Interviewer: The target is a CdiI immunity protein domain-containing protein.

Target sequence: MANDAPDAPASFWAIAMRFHQDVLDFVEAKDTALADYLVMGLSEEERRELAGFLDKVLILPNSGDRLLDLWRRSKADFGFTSAAHIDSLFGLIRRRL

Starting binder: MSVWMPLLVDALANYGKDSPEVRALLKRLSPEDAREVAVSFQRNVPNSGFESEAEVDAYLEEVAQ

The two are predicted to dock like this:
């Protein structure tokens, strides 16, 4: 069995798996607590891997569209209504890595 | 720069305006913030279930109770 996932690292999918209705508990705490929650379980290696990926993706003019396409291939229980929303979220995540 | 308000608009789209979780979140917001979220949802999400801003205001008054 061959399984290749060349575009996004495993840590991206780990964040997607955490992004379900429990994430809404952090709305009152605003953005910092949300980002910390999403990355708190990542190892140092996973953080470096994700930061490297995001550094390459977030500088692209269509970064939000690319992130949205990847997210739609995840099993997350939550979808974003716009590319701008997910782009802003991962920008925040990058700053906390 | 904040992602929390877009996140709650997305929650309305994903779970619906009648979701207890969404209603609880809206209730914890200031009335001004809750209205900004609900109006954004009504204007930008097709088939929002709100026909007018008056319906949005009635919904928010009910949620605040």
């Amino acid at each position: 069995m061959a399984n290749d996932a060349p575009d996004a690292p495993a840590s991206f999918w780990a964040i997607a798996m955490r992004f379900h209705q429990d994430v809404l508990d952090f709305v009152e705490a605003k953005d910092t607590a949300l980002a910390d929650y999403l990355v708190m379980g990542l190892s140092e290696e996973e953080r470096r891997e994700l930061a490297g990926f995001l550094d390459k993706v977030l500088i692209l003019p269509n970064s939000g569209d690319r992130l949205l396409d990847l997210w739609r291939r995840s099993k997350a229980d939550f979808g974003f209504t716009s590319a701008a929303h997910i782009d802003s979220l991962f920008g925040l995540i990058r700053r906390r890595l | 720069m904040s992602v929390w308000m877009p996140l709650l608009v997305d929650a309305l789209a994903n779970y619906g305006k009648d979701s207890p979780e969404v209603r609880a979140l809206l209730k914890r917001l200031s009335p001004e913030d809750a209205r900004e979220v609900a109006v954004s949802f009504q204007r930008n999400v097709p088939n929002s279930g709100f026909e007018s801003e008056a319906e949005v205001d009635a919904y928010l008054e009910e949620v605040a109770q």

Designer: All structures and binding effects here are predictions from modelled interfaces, not measurements.

Interviewer: The first trial changes the binder by Arg28Lys, in helix 2. The starting design has no reliable placement on the target, so the arginine has no assignable contacts. Is predicted binding better or worse?

Designer: Worse. The lysine version has no reliable placement either, so contacts cannot explain the decline. The starting design remains the parent, the best design so far, on which the next change is made.

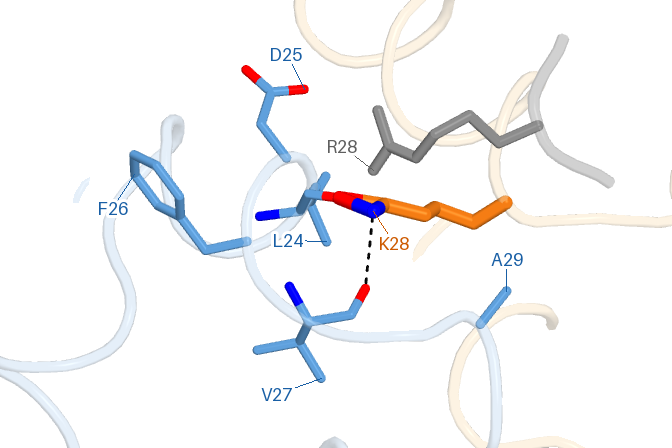
Binder change Arg28Lys near target Leu24, Asp25 and Val27, with the old binder overlaid on the new pose, the old side chain gray, the new one orange and target residues blue. These views use one predicted model apiece and draw its polar contacts as dashes; the text goes by what most predictions agree on, which may be fewer bonds.

Interviewer: What would you anticipate from Asp10Asn in helix 1, where the aspartate also has no defined partner?

Designer: A predicted decline. The change removes a negative charge while keeping a similar shape, but the binder's position is too uncertain to suggest a cause.

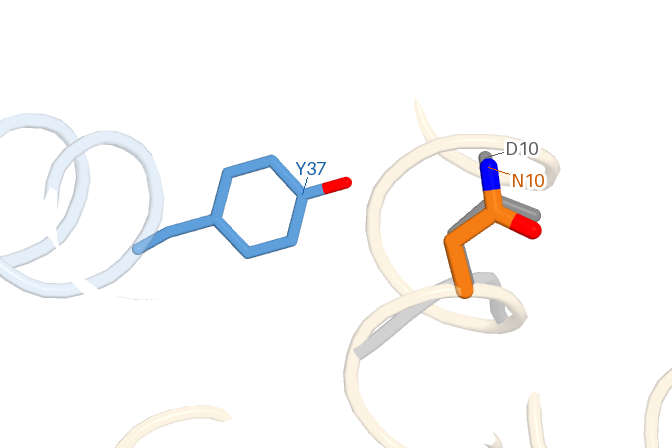
Asp10Asn near target Tyr37, with the old binder overlaid on the new pose.

Interviewer: Characterise the outcome of Asp10Asn+Tyr15Val, both at helix 1 positions without known contacts.

Designer: Impaired binding in the model, still with no settled pose. The pair removes a charge and an aromatic ring, and no contacts account for the result.

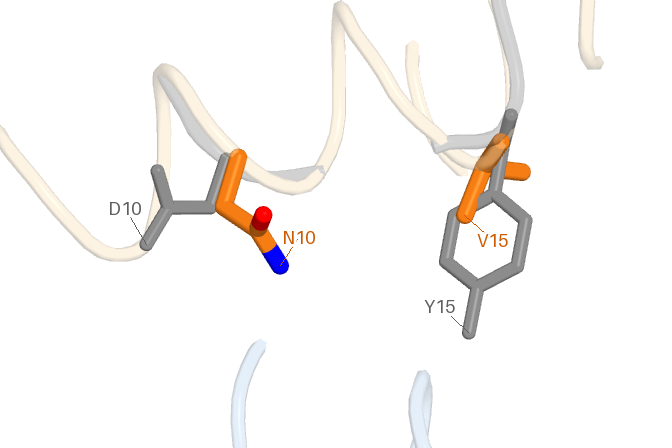
Asp10Asn+Tyr15Val, with the old binder overlaid on the new pose and no target residue close enough to draw.

Interviewer: Does Arg28His, replacing that same unplaced arginine, compromise recognition of the target?

Designer: Yes, predicted recognition suffers. Histidine is shorter and mostly neutral, but without a dependable interface I cannot say whether either property matters.

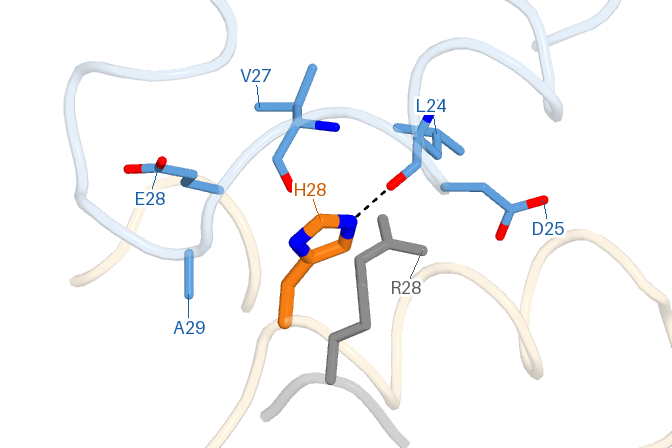
Arg28His near target Leu24, Asp25 and Val27, with the old binder overlaid on the new pose.

Interviewer: Val3Pro+Trp4Tyr alters the start of helix 1, where contacts are likewise undefined. Better or worse than the parent?

Designer: Worse, by prediction. Proline removes a backbone hydrogen bond donor and tyrosine offers a smaller ring, but the docking stays unresolved and neither change can be singled out.

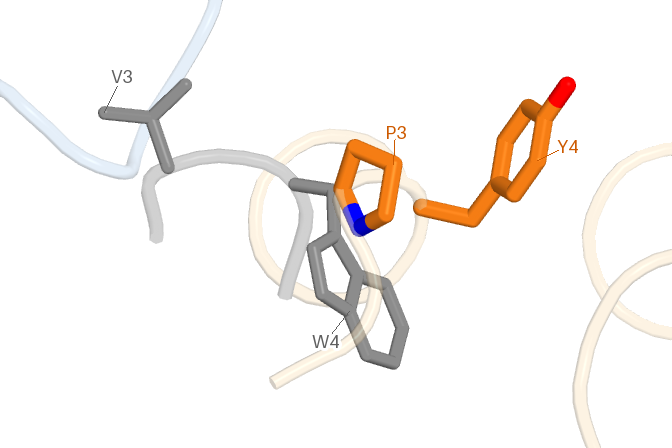
Val3Pro+Trp4Tyr, with the old binder overlaid on the new pose and no target residue close enough to draw.

Interviewer: What would you expect from Tyr15Glu+Arg28His, again replacing residues with no established partners?

Designer: A computed decline. The binder becomes more negative and still finds no convincing position, so the cause is unclear. The parent is still the starting sequence.

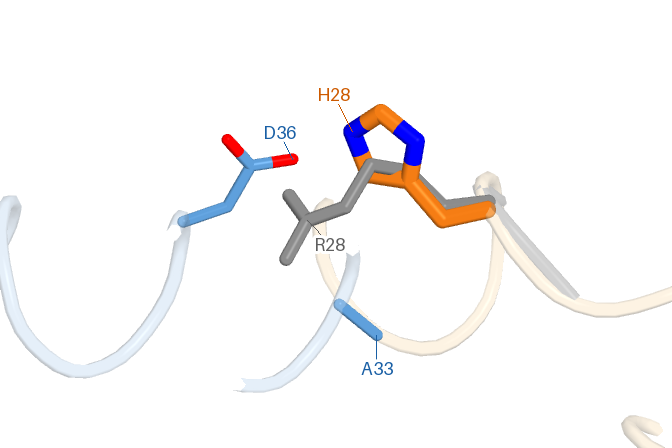
Arg28His near target Ala33 and Asp36, with the old binder overlaid on the new pose.

Interviewer: Binder Leu25, in helix 2, has no assignable contacts either. How would you characterise Leu25Pro?

Designer: Greatly improved predicted binding, and this becomes the parent. The binder now has a defined pose, with Pro25 against target Leu24 and Asp25. Proline often disrupts helices, but here its compact ring, or a local adjustment of the backbone, may let helix 2 fit the target.

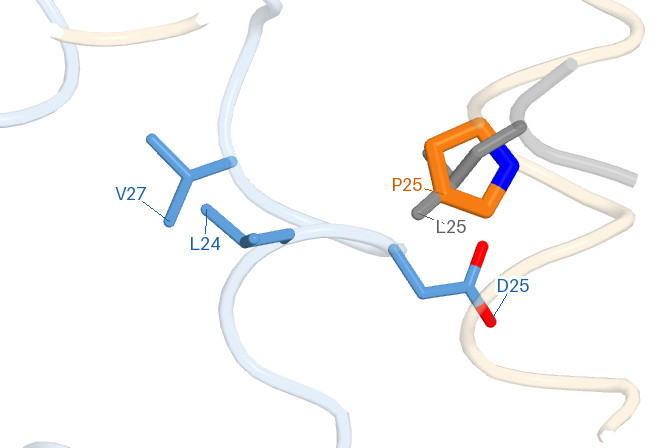
Leu25Pro beside target Leu24, Asp25 and Val27.

Interviewer: Binder Ser2, just before helix 1, only grazes target Asp31. Does Ser2Asn compromise recognition?

Designer: Yes, severely in the prediction, and the defined pose is lost. So slight a contact hardly explains that. Serine often caps the start of a helix, and asparagine may do that job less well in this geometry.

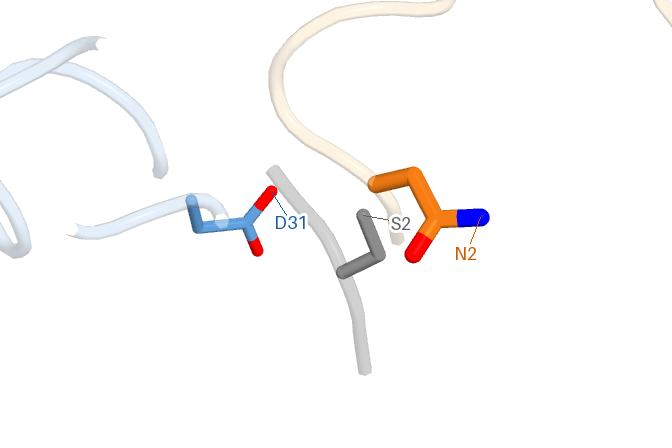
Ser2Asn beside target Asp31.

Interviewer: Binder Trp4 lies against target Leu24, Ala29 and Leu34, and its backbone hydrogen bonds to Asp31. Does Trp4Arg leave binding better or worse?

Designer: Far worse in the model, with no trustworthy pose remaining. The broad tryptophan ring probably covers that nonpolar patch in a way that a flexible, charged arginine cannot.

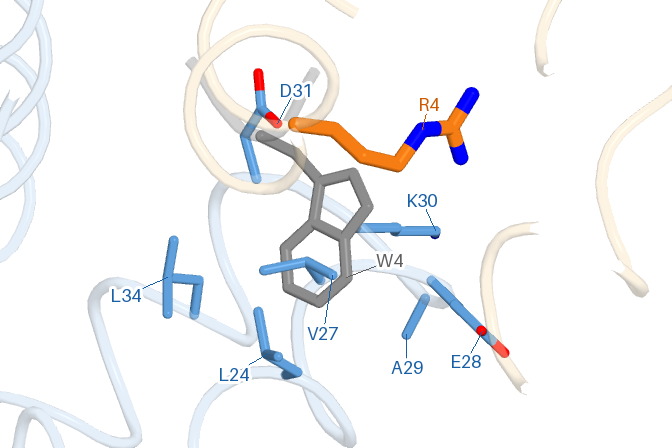
Trp4Arg among target Leu24, Ala29, Asp31 and Leu34.

Interviewer: Further along helix 1, Asn14 touches target Gly79 and hydrogen bonds to its backbone. What do you anticipate from Asn14Phe?

Designer: A predicted improvement, which is carried forward. The ring rests along target Asp77, Phe78 and Gly79. That wider coverage of the loop seems to outweigh losing both the hydrogen bond and a contact between binder Glu21 and target Asp22.

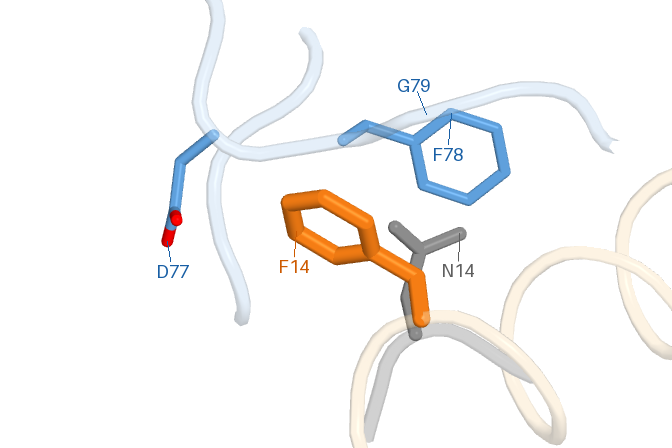
Asn14Phe beside target Asp77, Phe78 and Gly79.

Interviewer: Binder Pro6, in helix 1, contacts target His85. Characterise the outcome of Pro6Met.

Designer: Much improved computed binding, giving a new parent. Methionine reaches target Ser88 as well as His85. Binder Trp4 gains a hydrogen bond to the target's Val27 backbone, while binder Leu7 and Val9 pick up target Leu89 and His85, respectively. Packing of binder Trp4 against target Lys30, and binder Asp10 against target Thr81, is lost. Removing proline may let the whole helix seat better.

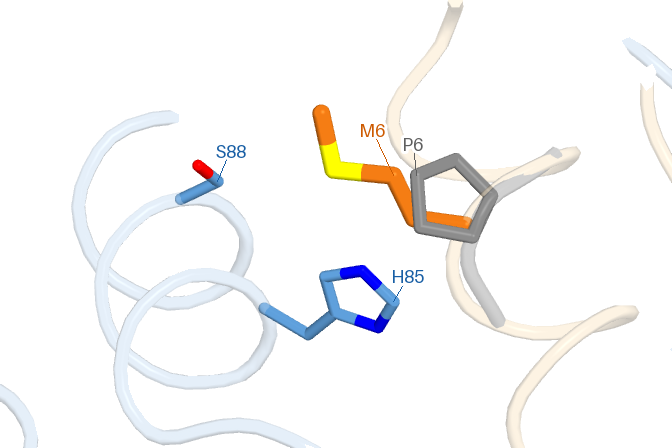
Pro6Met beside target His85 and Ser88.

Interviewer: Binder Val3 nestles against target Asp31, Ser88, Leu89 and Leu92, with a backbone hydrogen bond to Asp31. Binder Ala24, in helix 2, just brushes target Asp25. Does Val3Ala+Ala24Gln compromise recognition?

Designer: Yes, modelled recognition is weaker. Ala3 keeps the backbone bond but loses the packing, while Gln24 remains marginal. The missing valine methyl groups are the likelier cause, though the changes are not tested separately.

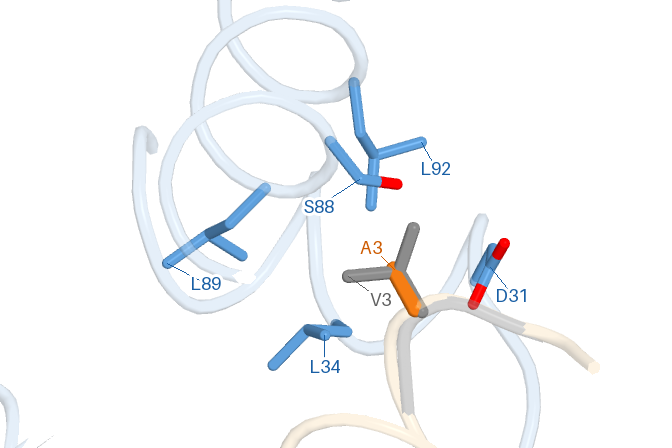
Val3Ala among target Asp31, Leu34, Ser88, Leu89 and Leu92.

Interviewer: Binder Leu7, in helix 1, sits among target Phe19, Leu24, Leu34, Phe78, Phe80 and Leu89. Is Leu7Gly better or worse?

Designer: Far worse by prediction, and the binder no longer docks reliably. Glycine would leave that hydrophobic pocket empty and may also loosen the helix.

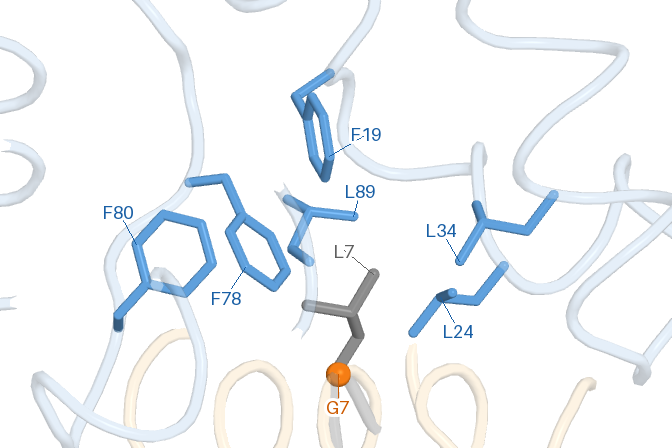
Leu7Gly overlaid on the earlier design's pose, among target Phe19, Leu24, Leu34, Phe78, Phe80 and Leu89.

Interviewer: Binder Met6 currently touches target His85 and Ser88. What would you expect from Met6Gln?

Designer: Essentially no change in predicted binding, so the parent keeps methionine. Glutamine touches His85 but not Ser88. This suggests that the earlier gain owes more to replacing proline than to reaching Ser88.

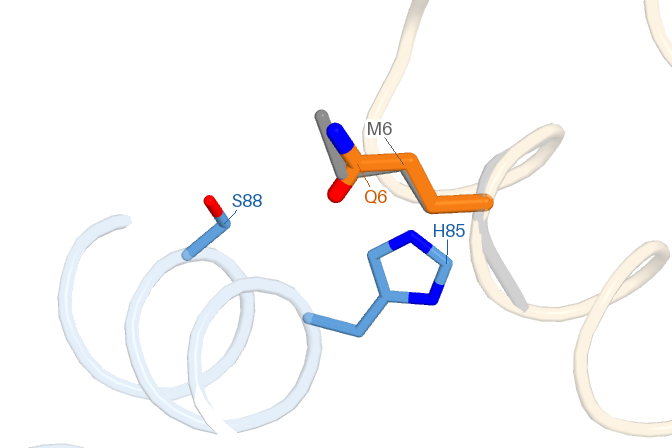
Met6Gln beside target His85 and Ser88.

Interviewer: Met6Ile+Asp10Glu replaces that methionine along with binder Asp10, which lies against target Phe78, Phe80 and His85 and hydrogen bonds to Thr81, its backbone and His85. How would you characterise the result?

Designer: About unchanged in the model, and the parent stays. Ile6 contacts target His85. Glu10 keeps the aspartate's hydrogen bonds, adds one to the target's Ser82 backbone and presses against Thr81. Binder Ala11 gains target Phe78, while binder Val9 and Val45 lose target His85 and Thr81, respectively. A longer acid appears tolerable, although the two changes could offset each other.

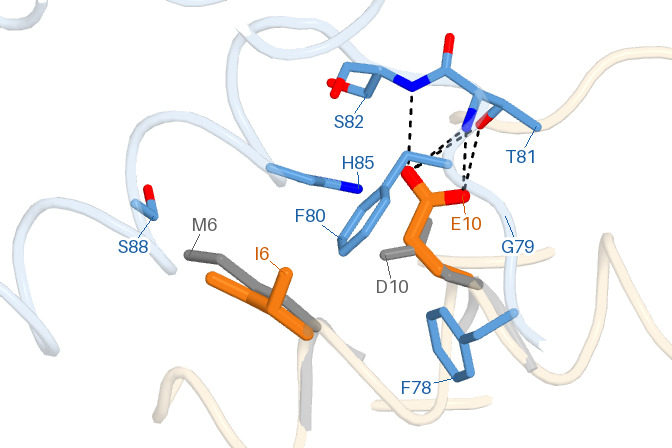
Met6Ile+Asp10Glu beside target Phe78, Phe80, Thr81, Ser82, His85 and Ser88.

Interviewer: Binder Leu8, in helix 1, meets target Leu24, and binder Leu29, in a loop, scarcely reaches target Ala29. Does Leu8Glu+Leu29Phe compromise recognition?

Designer: Yes, predicted recognition falls sharply. Glu8 still meets Leu24, and Phe29 rests on Ala29. However, binder Leu7 loses target Phe78 and Leu89, and binder Trp4 trades its bond to the target's Val27 backbone for contact with Lys30. A charge beside the hydrophobic patch may unseat helix 1, but the bulkier phenylalanine could also contribute.

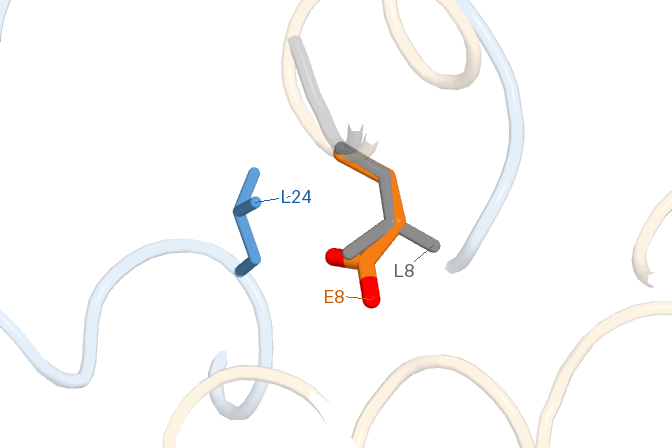
Leu8Glu beside target Leu24.

Interviewer: The parent's Asp10 holds target Thr81 and His85 through hydrogen bonds. Does Asp10Gln leave binding better or worse?

Designer: Far worse, as computed. Glutamine loses those bonds, touching target Phe78 and bonding to the Gly79 backbone instead. Contacts also rearrange at the start of the helix, where binder Val3 loses target Ser88 and Leu92 and gains Phe19 and Leu34. A neutral amide apparently cannot hold the helix as a carboxylate does.

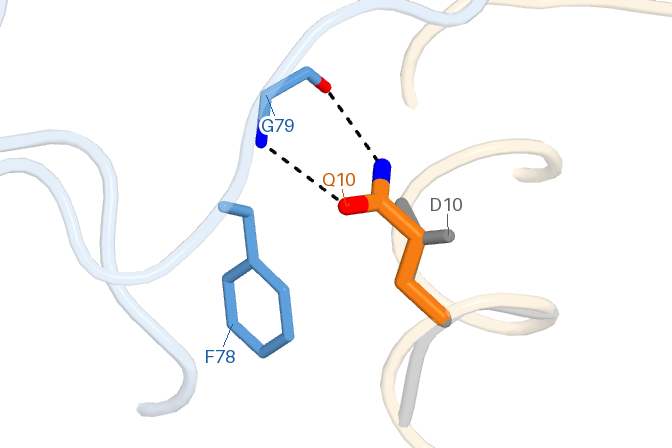
Asp10Gln near target Phe78 and Gly79, with the old binder overlaid on the new pose.

Interviewer: And what would you anticipate from Asp10His, at that same hydrogen-bonded aspartate?

Designer: A large predicted decline, even though histidine still bonds to target Thr81, its backbone and His85. Binder Leu7, Val9 and Val45 lose target Leu89, His85 and Thr81, respectively. The tolerated glutamate variant shares the last two losses, so the missing negative charge, or the ring disturbing Leu7's fit, is a more plausible cause.

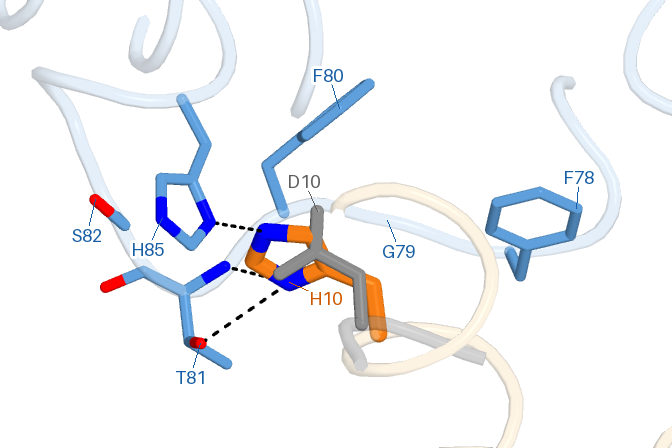
Asp10His beside target Phe78, Phe80, Thr81, Ser82 and His85.

Interviewer: Binder Ala13, in helix 1, lightly touches target Thr81, while binder Arg28 now hydrogen bonds to the backbone of target Leu24, Asp25 and Val27. Characterise Ala13Gly+Arg28Lys.

Designer: Improved predicted binding, and both changes are kept. Gly13 remains peripheral. Lys28 preserves those bonds and adds packing against target Asp25, and the backbone of binder Met6 gains a hydrogen bond to target His85. The fit may be closer, but neither change can take the credit alone. Arg28Lys was unfavorable in the starting design, though that parent had no defined pose.

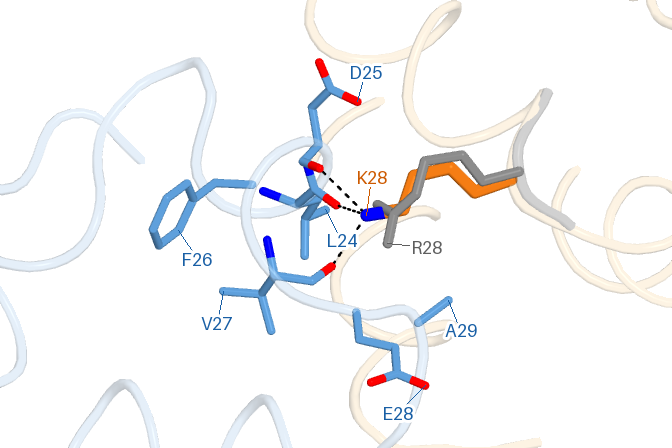
Arg28Lys beside target Leu24, Asp25, Phe26 and Val27.

Interviewer: Which design comes out best overall?

Designer: The one carrying Pro6Met+Ala13Gly+Asn14Phe+Leu25Pro+Arg28Lys. It is predicted to bind far better than the start, with a confidently modelled interface.

Final binder: MSVWMMLLVDALGFYGKDSPEVRAPLKKLSPEDAREVAVSFQRNVPNSGFESEAEVDAYLEEVAQ

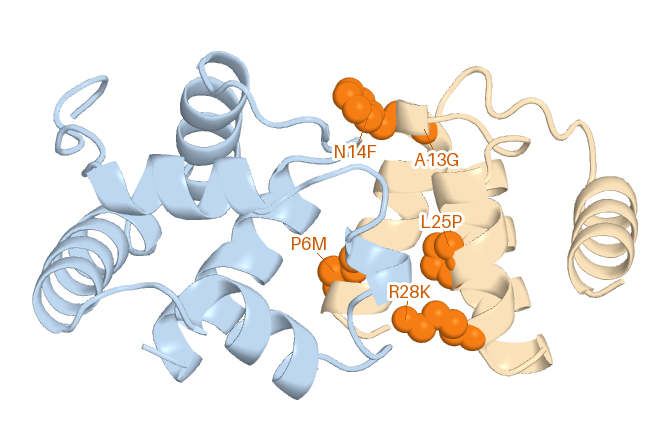
The whole final complex, with the target pale blue, the binder pale orange and side chains that differ from the start as orange spheres.

Interviewer: What does this target want from a binder?

Designer: The predictions favor a hydrophobic face on helix 1. Binder Leu7 fills the pocket lined by target Phe19, Phe78, Phe80 and nearby leucines. Binder Trp4 spreads a large ring over target Leu24, Ala29 and Leu34, with binder Val3 and Leu8 adding nonpolar contact alongside. Binder position 10 favors an acid facing target Thr81 and His85, and position 14 an aromatic ring along target Asp77 to Gly79. Binder position 6 accepts methionine, glutamine and probably isoleucine.

On helix 2, they favor proline at position 25, against target Leu24 and Asp25, while lysine or arginine at binder position 28 supplies hydrogen bonds to the target's backbone. They argue against proline at binder position 6, glycine at 7, arginine at 4, and glutamine or histidine at 10. Paired changes also caution against shrinking binder Val3 or charging Leu8. Binder Ser2 is worth keeping too: it hardly meets the target, yet the modelled pose is lost when asparagine replaces it.